The target is a nucleoside deaminase from Bacillales, possibly a single domain of it: MNQKDYMQTAIDLASKNVRMTKGTPFGAVIVKDGEIIASGANDVHIIHDPTAHAEIQAIRQACEKLGREILDDCELYASGEPCSMCLGAIHWAGFKAVYFAADMDVSVKEGLTVTREPGSIPVKQLDMEGHEEEPFVLWRQLESNTTK

The starting binder is a nanobody (VHH): QVQLVESGGGLVQAGGSLRLSCAASGNLSRVYDVGWYRQTPGSQRELVATIMLIVGSTAGNTNYVDSVKGRFTISGDNAKNTVYLQMSSLKPEDTAVYYCNLDNSLFPGSPEYLYWGQGTQVTVSS

Modelled complex:
């Protein structure tokens, strides 16, 4: 299989998601050594999880299968351009490469919500008088004890 | 066109095990679903388990109805185009004709996208 075959599989998953679940038209596959090892479709409406985008679902499946958190020997093929949440997850996974097919403008023209405005939610640091550091102190202490 | 051949049914004592097979031949899509259904006389076919299969992949999403969770396992072998239902801890109420179903369609209105096997009888004696 080649790159277009992998992308067509992601597109086919997107089409299946629409037909079978009436969900949004997004699919993804993860490839390692020329094999599709994981896949995902948008399950936000099925499992009521705002993070259950096709890319996130595929990443979770690949990591569980491989028993690791880093996918630097893998490629991700997404049928649609990843949103900012999915790009963050992609960077944490450290993929060798990421490809997408439909740009975000295609989704917007169809009336799909694919982005959230940055900065619309206040994000504030609370003053915890240093108590916020307690877990990090414990972390350091446990690492010192194990290093001998 | 896709053809399905089921096998592995038979008579087994309660608490026993059987493995059903569904071998597919023909033009399979890149992504397709296989389901096992069962039917007793006078009832509608009841879903038991499903698996989504992807060509060139070892990944497959599975789903089970509550009455078989922990007892039945669905799996696929893409090299053989075959899906298995491993049934264990069988109960008399599992007695039914078991059918495999393959959904080969990607779009509404596609001709002949749902395929059924002939059925295989599973009988669990008490």
């Amino acid at each position: 299989m080649n790159q277009k075959d992998y992308m067509q599989t992601a597109i086919d998953l997107a089409s299946k998601n629409v037909r079978m679940t009436k969900g949004t038209p997004f699919g993804a596959v993860i490839v390692k050594d020329g094999e599709i090892i994981a896949s995902g479709a948008n399950d936000v409406h099925i499992i009521h999880d705002p993070t259950a985008h096709a890319e996130i679902q595929a990443i979770r499946q690949a990591c569980e299968k491989l028993g690791r958190e880093i996918l630097d020997d893998c490629e991700l093929y997404a049928s649609g351009e990843p949103c900012s949440m999915c790009l963050g997850a992609i960077h944490w996974a450290g993929f060798k490469a990421v490809y997408f097919a439909a740009d975000m403008d295609v989704s917007v023209k169809e009336g799909l919500t694919v982005t959230r405005e940055p900065g619309s939610i206040p994000v504030k640091q609370l003053d915890m008088e240093g108590h916020e550091e307690e877990p990090f102190v414990l972390w350091r202490q446990l690492e010192s004890n194990t290093t001998k | 066109q896709v053809q399905l051949v089921e096998s592995g049914g038979g008579l087994v004592q309660a608490g026993g095990s059987l493995r059903l097979s569904c071998a597919a031949s023909g033009n399979l899509s890149r992504v397709y679903d296989v389901g096992w259904y069962r039917q007793t006389p006078g009832s509608q076919r009841e879903l038991v388990a499903t698996i989504m299969l992807i060509v060139g992949s070892t990944a497959g999403n599975t789903n089970y109805v509550d009455s078989v969770k922990g007892r039945f396992t669905i799996s696929g072998d893409n090299a053989k185009n075959t899906v298995y239902l491993q049934m264990s801890s069988l109960k008399p109420e599992d007695t039914a004709v078991y059918y495999c179903n393959l959904d080969n369609s990607l779009f509404p209105g596609s001709p002949e996208y749902l395929y059924w096997g002939q059925g295989t009888q599973v009988t669990v004696s008490s």

The site includes a helical stretch of the target from Asp5 to Thr21, strand residues Val29 and Ile36 to Ala41, and Asp43, Ile46, Ile47, Gln61 and Lys65. Every structure and binding verdict here is computed; none is measured. Residues are numbered sequentially along each chain, with no antibody numbering scheme. Mutations are always in the binder, and each mutant is built on and compared with the incumbent, the best design so far.

The starting design has no reliable pose, so its CDR3 residue Ser110 has no assignable contacts. Would I regret ordering p.Ser110Asp?

No, predicted binding improves, and this mutant becomes the incumbent. Asp110 makes no lasting contact with the target, so any benefit is probably indirect, through loop shape or overall charge.

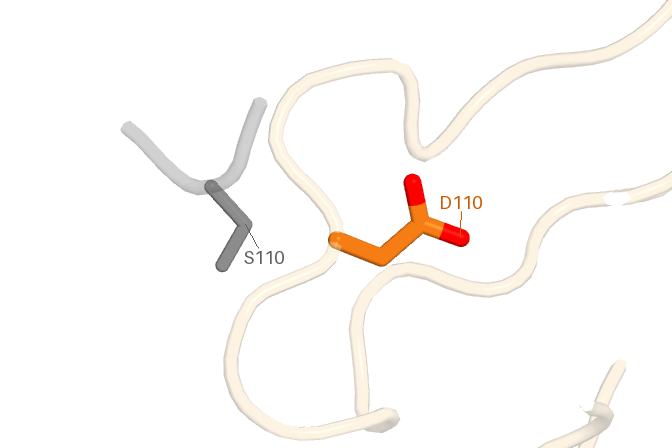
For p.Ser110Asp, the old binder is laid onto the new pose, with the old side chain gray and the new one orange; target residues, blue in these close-ups, are too distant to appear. Throughout, dashed lines are the polar contacts of just the one model drawn; the discussion ignores those that don't recur across predictions.

Ile54 in CDR2 grazes target Thr9, Ile36 and Ser39. Is it correct to say that p.Ile54Leu outperforms the incumbent?

No, it is predicted to underperform and is dropped. The mutant has no dependable pose. Leucine is as hydrophobic as isoleucine but branches farther from the backbone, so shape may matter here.

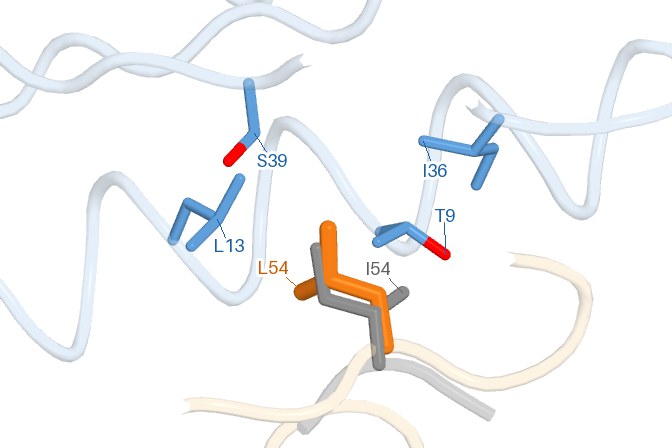
The p.Ile54Leu mutation is shown with target Thr9, Leu13, Ile36 and Ser39.

Asp33 in CDR1 forms a salt bridge with target Lys16, Gly56 in CDR2 brushes target Met1, Glu35 and Ile36, and Ser105 in CDR3 rests against target Arg19. Where does a mutant with p.Asp33Ser, p.Gly56Leu and p.Ser105Ala land?

Far below the incumbent in predicted binding, with no convincing pose. Lost polar groups or a crowded CDR2 turn could be responsible, but the mutations cannot be judged separately.

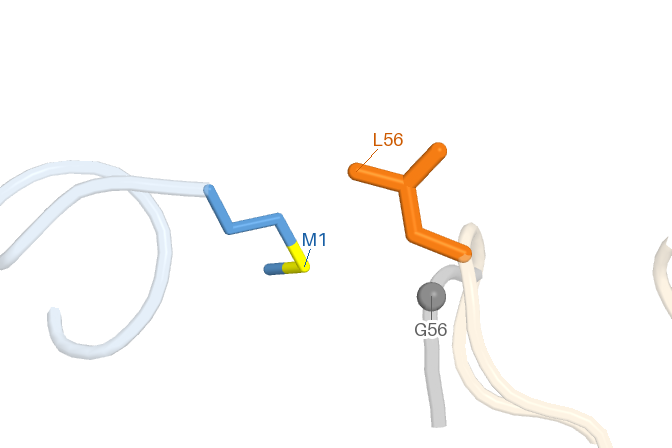
With the mutant laid onto the earlier pose, p.Gly56Leu is shown near target Met1.

In CDR1, Arg30 pairs with target Asp5 and Asp12 and lies against Gln8 and Asp12, while Val31 contacts target Leu13 and Lys16. Would I regret ordering p.Arg30Thr with p.Val31Lys?

Probably: predicted binding is far worse, and no clear pose remains. Threonine cannot form arginine's salt bridges, and the new lysine would bring a positive charge near target Lys16. Either could hurt.

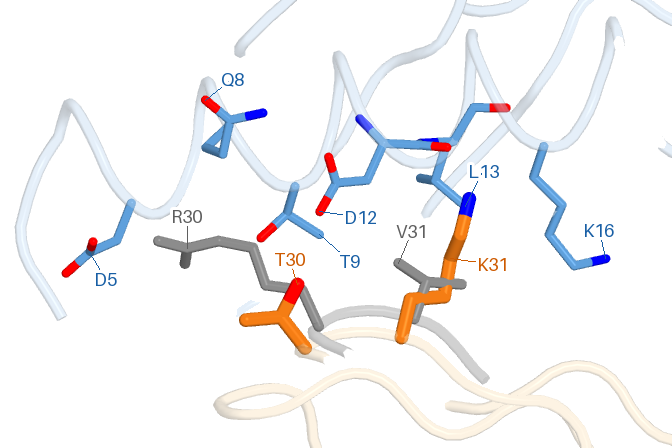
With the mutant laid onto the earlier pose, p.Arg30Thr and p.Val31Lys appear with target Asp5, Gln8, Thr9, Asp12, Leu13 and Lys16.

Asp33 still pairs with target Lys16. In CDR3, Leu106 leans on that same lysine, and Tyr113 has no consistent contact. Does combining p.Asp33Ala, p.Leu106Arg and p.Tyr113Trp outperform the incumbent?

Yes, in the prediction, and all three are carried forward. Ala33 nestles against target Lys16 and Met20, while Arg106 only skims target Gln8, Asp12 and Arg19. Binder Trp113, Thr50 and Met52 also gain contact with Met20. Covering this hydrophobic side chain plausibly outweighs losing the salt bridge and the hydrogen bonds to target Glu35 and Gln61, though no single mutation can take the credit.

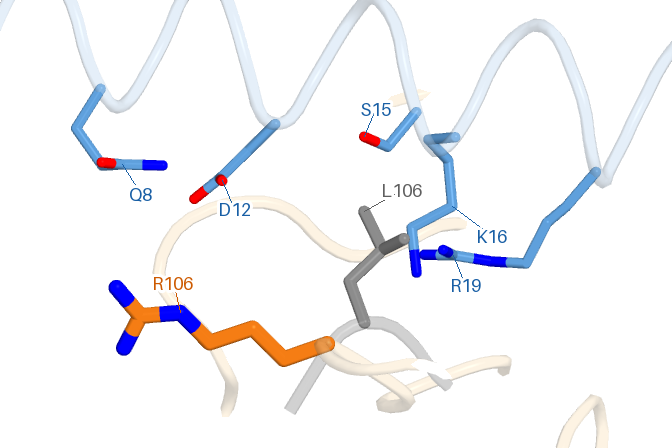
The p.Leu106Arg mutation is shown with target Gln8, Asp12, Ser15, Lys16 and Arg19.

Thr58 in CDR2 hydrogen-bonds to target Lys65. Ser105 makes backbone hydrogen bonds with target Lys16 and Arg19, plus a further bond to Arg19. Where does p.Thr58Trp with p.Ser105Val land?

Far below the incumbent, as modelled, and without a trustworthy pose. Both mutations replace a small hydroxyl-bearing side chain with a larger hydrophobic one, which probably suits these polar contacts poorly.

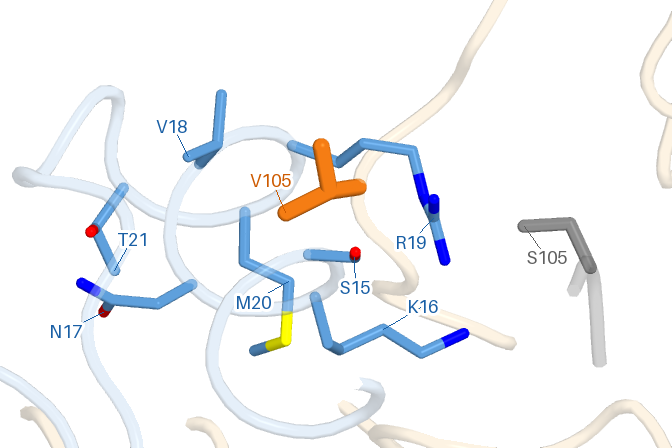
With the mutant laid onto the earlier pose, p.Ser105Val is shown beside target Ser15 through Thr21.

Arg30 now forms a salt bridge with target Asp5 and lies against Thr9. Would I regret ordering p.Arg30Asn?

Not really: predicted binding is about the same, and the incumbent stays. Asn30 hydrogen-bonds to target Thr9, while binder Ser105 loses its backbone bond to target Arg19. The new polar contact may compensate for the missing salt bridge.

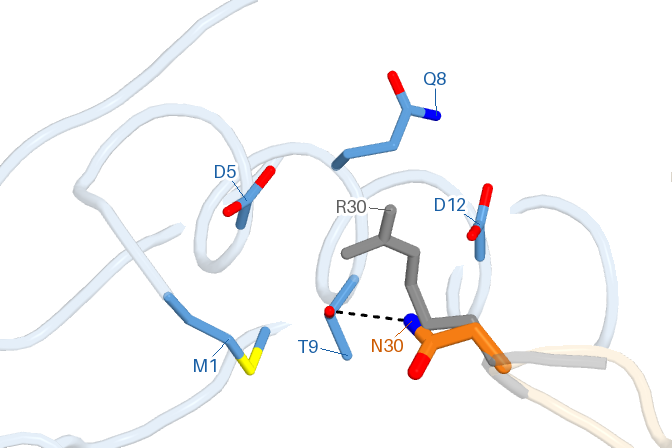
The p.Arg30Asn mutation is shown with target Met1, Asp5, Gln8, Thr9 and Asp12.

Ile54 sits against target Thr9 and Leu13. Ser57, also in CDR2, contacts target Ile36 and hydrogen-bonds to its backbone. Is it correct that p.Ile54Leu with p.Ser57Tyr beats the incumbent?

No, it is predicted to underperform badly. Leu54 keeps only Thr9, and Tyr57 touches Ile36 without the hydrogen bond. Binder Asn61 gains contacts with target Ala41 and Asp43, but binder Arg30, Thr58 and Ala59 lose their holds on target Asp5, Lys65 and Ala38, respectively. The altered loop seems to shift the binder into a poorer fit.

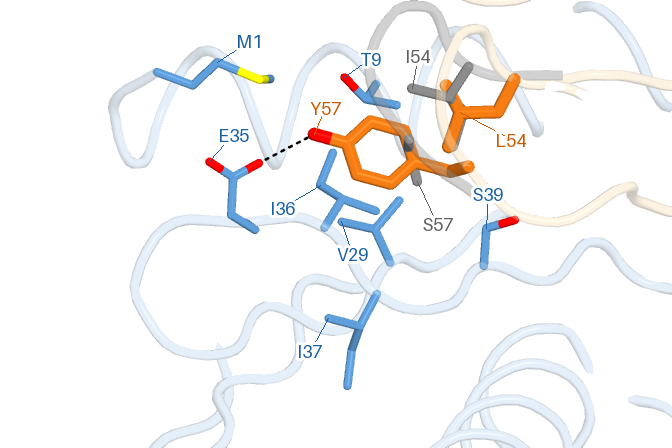
The p.Ile54Leu and p.Ser57Tyr mutations appear with target residues including Thr9, Glu35, Ile36 and Ser39.

Neither Val55 in CDR2 nor Phe107 in CDR3 touches the target consistently. Where does p.Val55Pro with p.Phe107Arg land?

Above the incumbent in predicted binding, so both are kept. Neither new residue makes a stable contact. Elsewhere, binder Thr58 adds a backbone hydrogen bond with target Lys65, binder Asn63 bonds to target Asp43, and binder Asp103 meets target Met20, while some contacts with target Leu13, Arg19 and Met20 disappear. Proline may stiffen CDR2, and arginine may suit an exposed position better than phenylalanine.

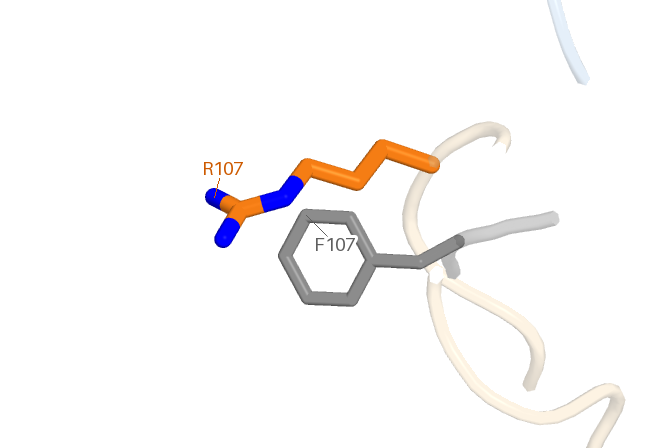
The p.Phe107Arg mutation is shown with no target residue close enough to draw.

Pro108 in CDR3 only just reaches target Ser15. Would I regret ordering p.Pro108Tyr?

Probably, since predicted binding gets worse. Tyr108 merely brushes target Arg19. Binder Ser105 gains a hydrogen bond to target Lys16, but binder Met52 loses contact with target Asn17. These small changes explain little; proline may help hold the loop's shape.

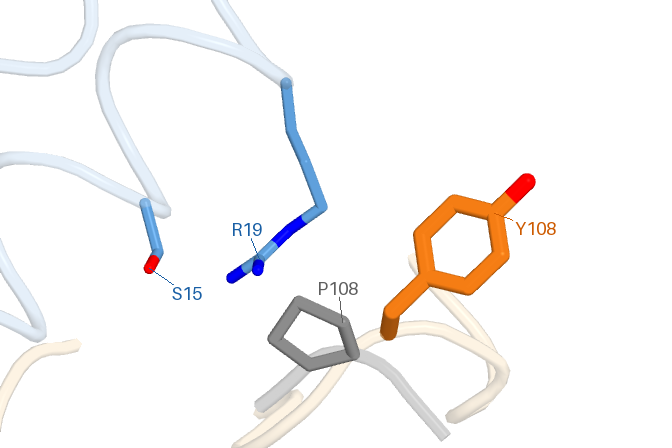
The p.Pro108Tyr mutation is shown with target Ser15 and Arg19.

Gly109 and Leu114 in CDR3 have no persistent target contacts. Does p.Gly109Asp with p.Leu114Glu outperform the incumbent?

Yes, it is predicted to, and it becomes the incumbent. Neither acidic residue settles against the target. Binder Val31 and Ser105 gain hydrogen bonds with target Lys16, and binder Pro108 gains a backbone bond with target Arg19. Binder Asp103 and Glu112 lose salt bridges to Lys16 and Arg19, respectively, and Asp103 leaves target Met20. Extra negative charge may suit this basic patch, or the loop may simply sit better.

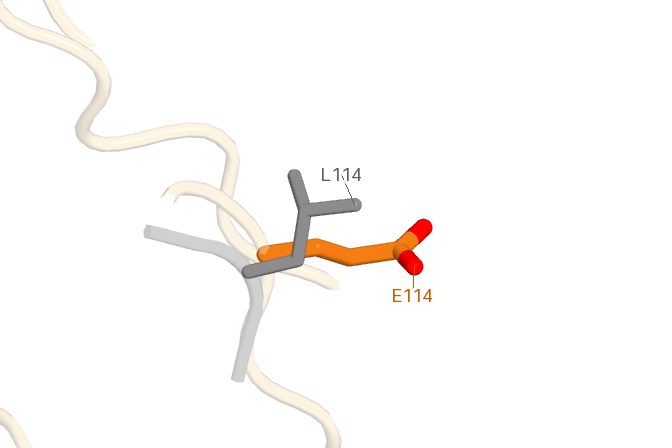
The p.Leu114Glu mutation is shown with no target residue near enough to appear.

In CDR1, Ser29 and Tyr32 lightly touch target Lys16. Val31 fits against target Thr9, Asp12, Leu13 and Lys16, making a backbone hydrogen bond with that lysine. Where does the combination of p.Ser29Glu, p.Val31Phe and p.Tyr32Arg land?

Far below the incumbent in the prediction, with no credible pose. Phenylalanine may be too large for valine's niche, though the new charges on either side could also contribute.

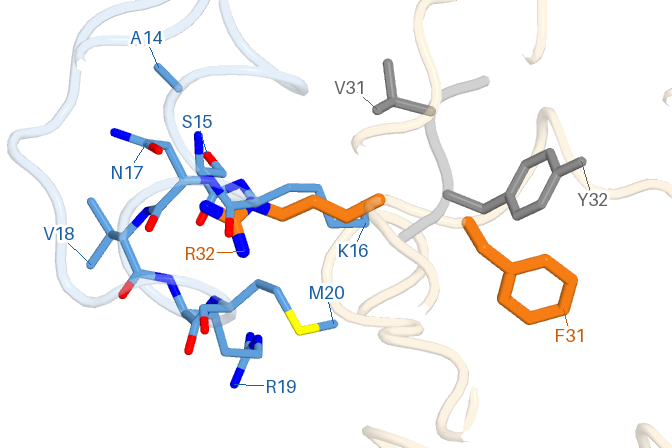
With the mutant laid onto the earlier pose, p.Val31Phe and p.Tyr32Arg appear beside target Ala14 through Met20.

Val34 in CDR1 grazes target Met20, and Ile54 now rests on target Thr9 and Ile36. Would I regret ordering p.Val34Arg with p.Ile54Ala?

Probably: predicted binding falls sharply, and the pose becomes uncertain. Alanine would leave a gap where isoleucine fits, and arginine may disrupt a position that usually faces into the nanobody's core. Their effects cannot be separated.

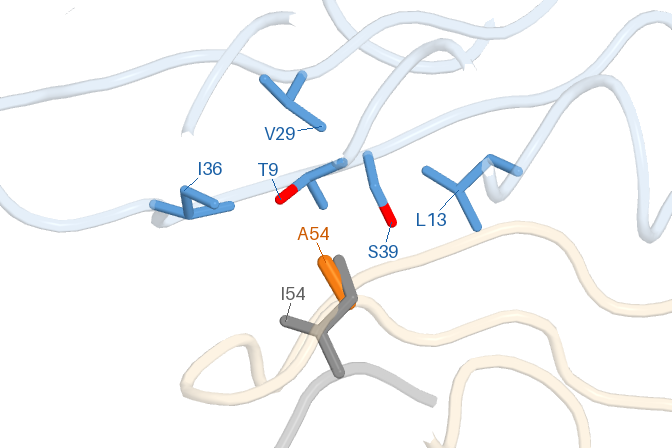
The p.Ile54Ala mutation is shown with target Thr9, Leu13, Val29, Ile36 and Ser39.

Arg30 bridges target Asp5 and Asp12 while lying along Gln8 and Thr9, and Trp113 rests on target Arg19. Is it correct that p.Arg30Ile with p.Trp113Gly outperforms the incumbent?

No, its predicted binding is much weaker. Ile30 scarcely reaches target Thr9, and Gly113 has no regular contact. Binder Val31 loses its backbone bond with target Lys16, and binder Asn61 lets go of target Ser39. Removing contacts on both sides of the helix probably loosens the whole interface.

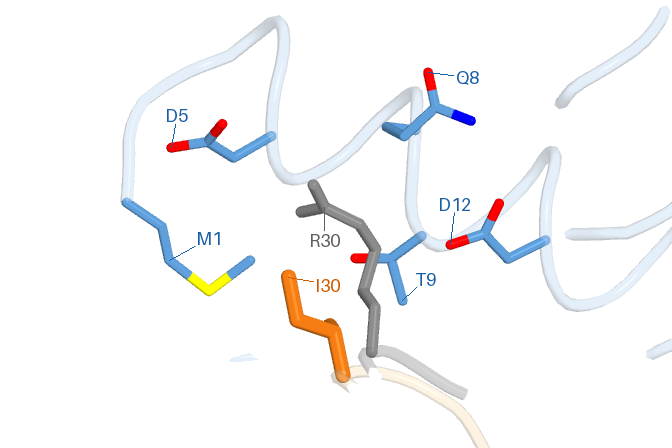
The p.Arg30Ile mutation is shown with target Met1, Asp5, Gln8, Thr9 and Asp12.

The incumbent's Arg30 retains its salt bridges to target Asp5 and Asp12. Where does p.Arg30Leu alone land?

Far below the incumbent in predicted binding. Leu30 just brushes target Thr9 and Asp12, and binder Ile54 loses target Ile36. Since asparagine is tolerated in an earlier incumbent, this acidic patch seems to need a partner that can form salt bridges or well-placed hydrogen bonds, and leucine offers neither.

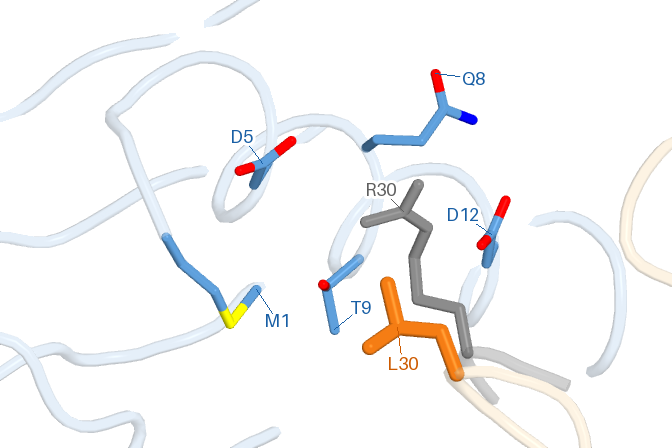
The p.Arg30Leu mutation is shown with target Met1, Asp5, Gln8, Thr9 and Asp12.

The best design overall carries p.Asp33Ala, p.Val55Pro, p.Leu106Arg, p.Phe107Arg, p.Gly109Asp, p.Ser110Asp, p.Tyr113Trp and p.Leu114Glu. It has a confidently modelled interface and far better predicted binding than the start: QVQLVESGGGLVQAGGSLRLSCAASGNLSRVYAVGWYRQTPGSQRELVATIMLIPGSTAGNTNYVDSVKGRFTISGDNAKNTVYLQMSSLKPEDTAVYYCNLDNSRRPDDPEWEYWGQGTQVTVSS

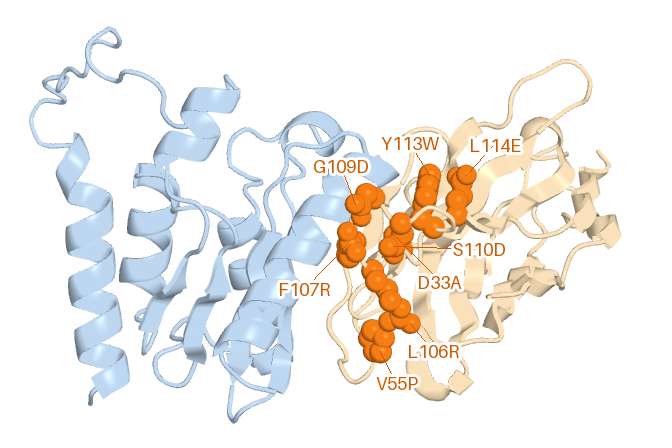
The final complex shows the target in pale blue, the binder in pale orange and side chains that differ from the start as orange spheres.

Along the target's helix, the predictions favor arginine at binder position 30 for target Asp5 and Asp12, and a compact valine at 31 against target Leu13 and Lys16. Binder Ala33 and Thr50 cover target Met20, with binder Met52 against target Leu13, Lys16 and Asn17. Target Lys16 and Arg19 take polar contacts from binder Asp103, Ser105 and the backbone of Pro108, while binder Trp113 lies against Arg19.

Toward the strands, the predictions favor isoleucine at binder position 54 and small hydrogen-bonding residues at 57 and 58, facing target Ile36 and Lys65. The binder's framework extends the interface, with Gly60, Asn61 and Asn63 bonding to target Gln61, Ser39 and Asp43, respectively. Charged residues at noncontacting CDR3 positions also accompany predicted gains.

The clearest mutations to avoid are leucine at binder positions 30 and 54 and tyrosine at 108, each unfavorable alone. Larger side chains at 31, 56, 57, 58 and 105 also look risky, though that evidence comes only from combined mutations.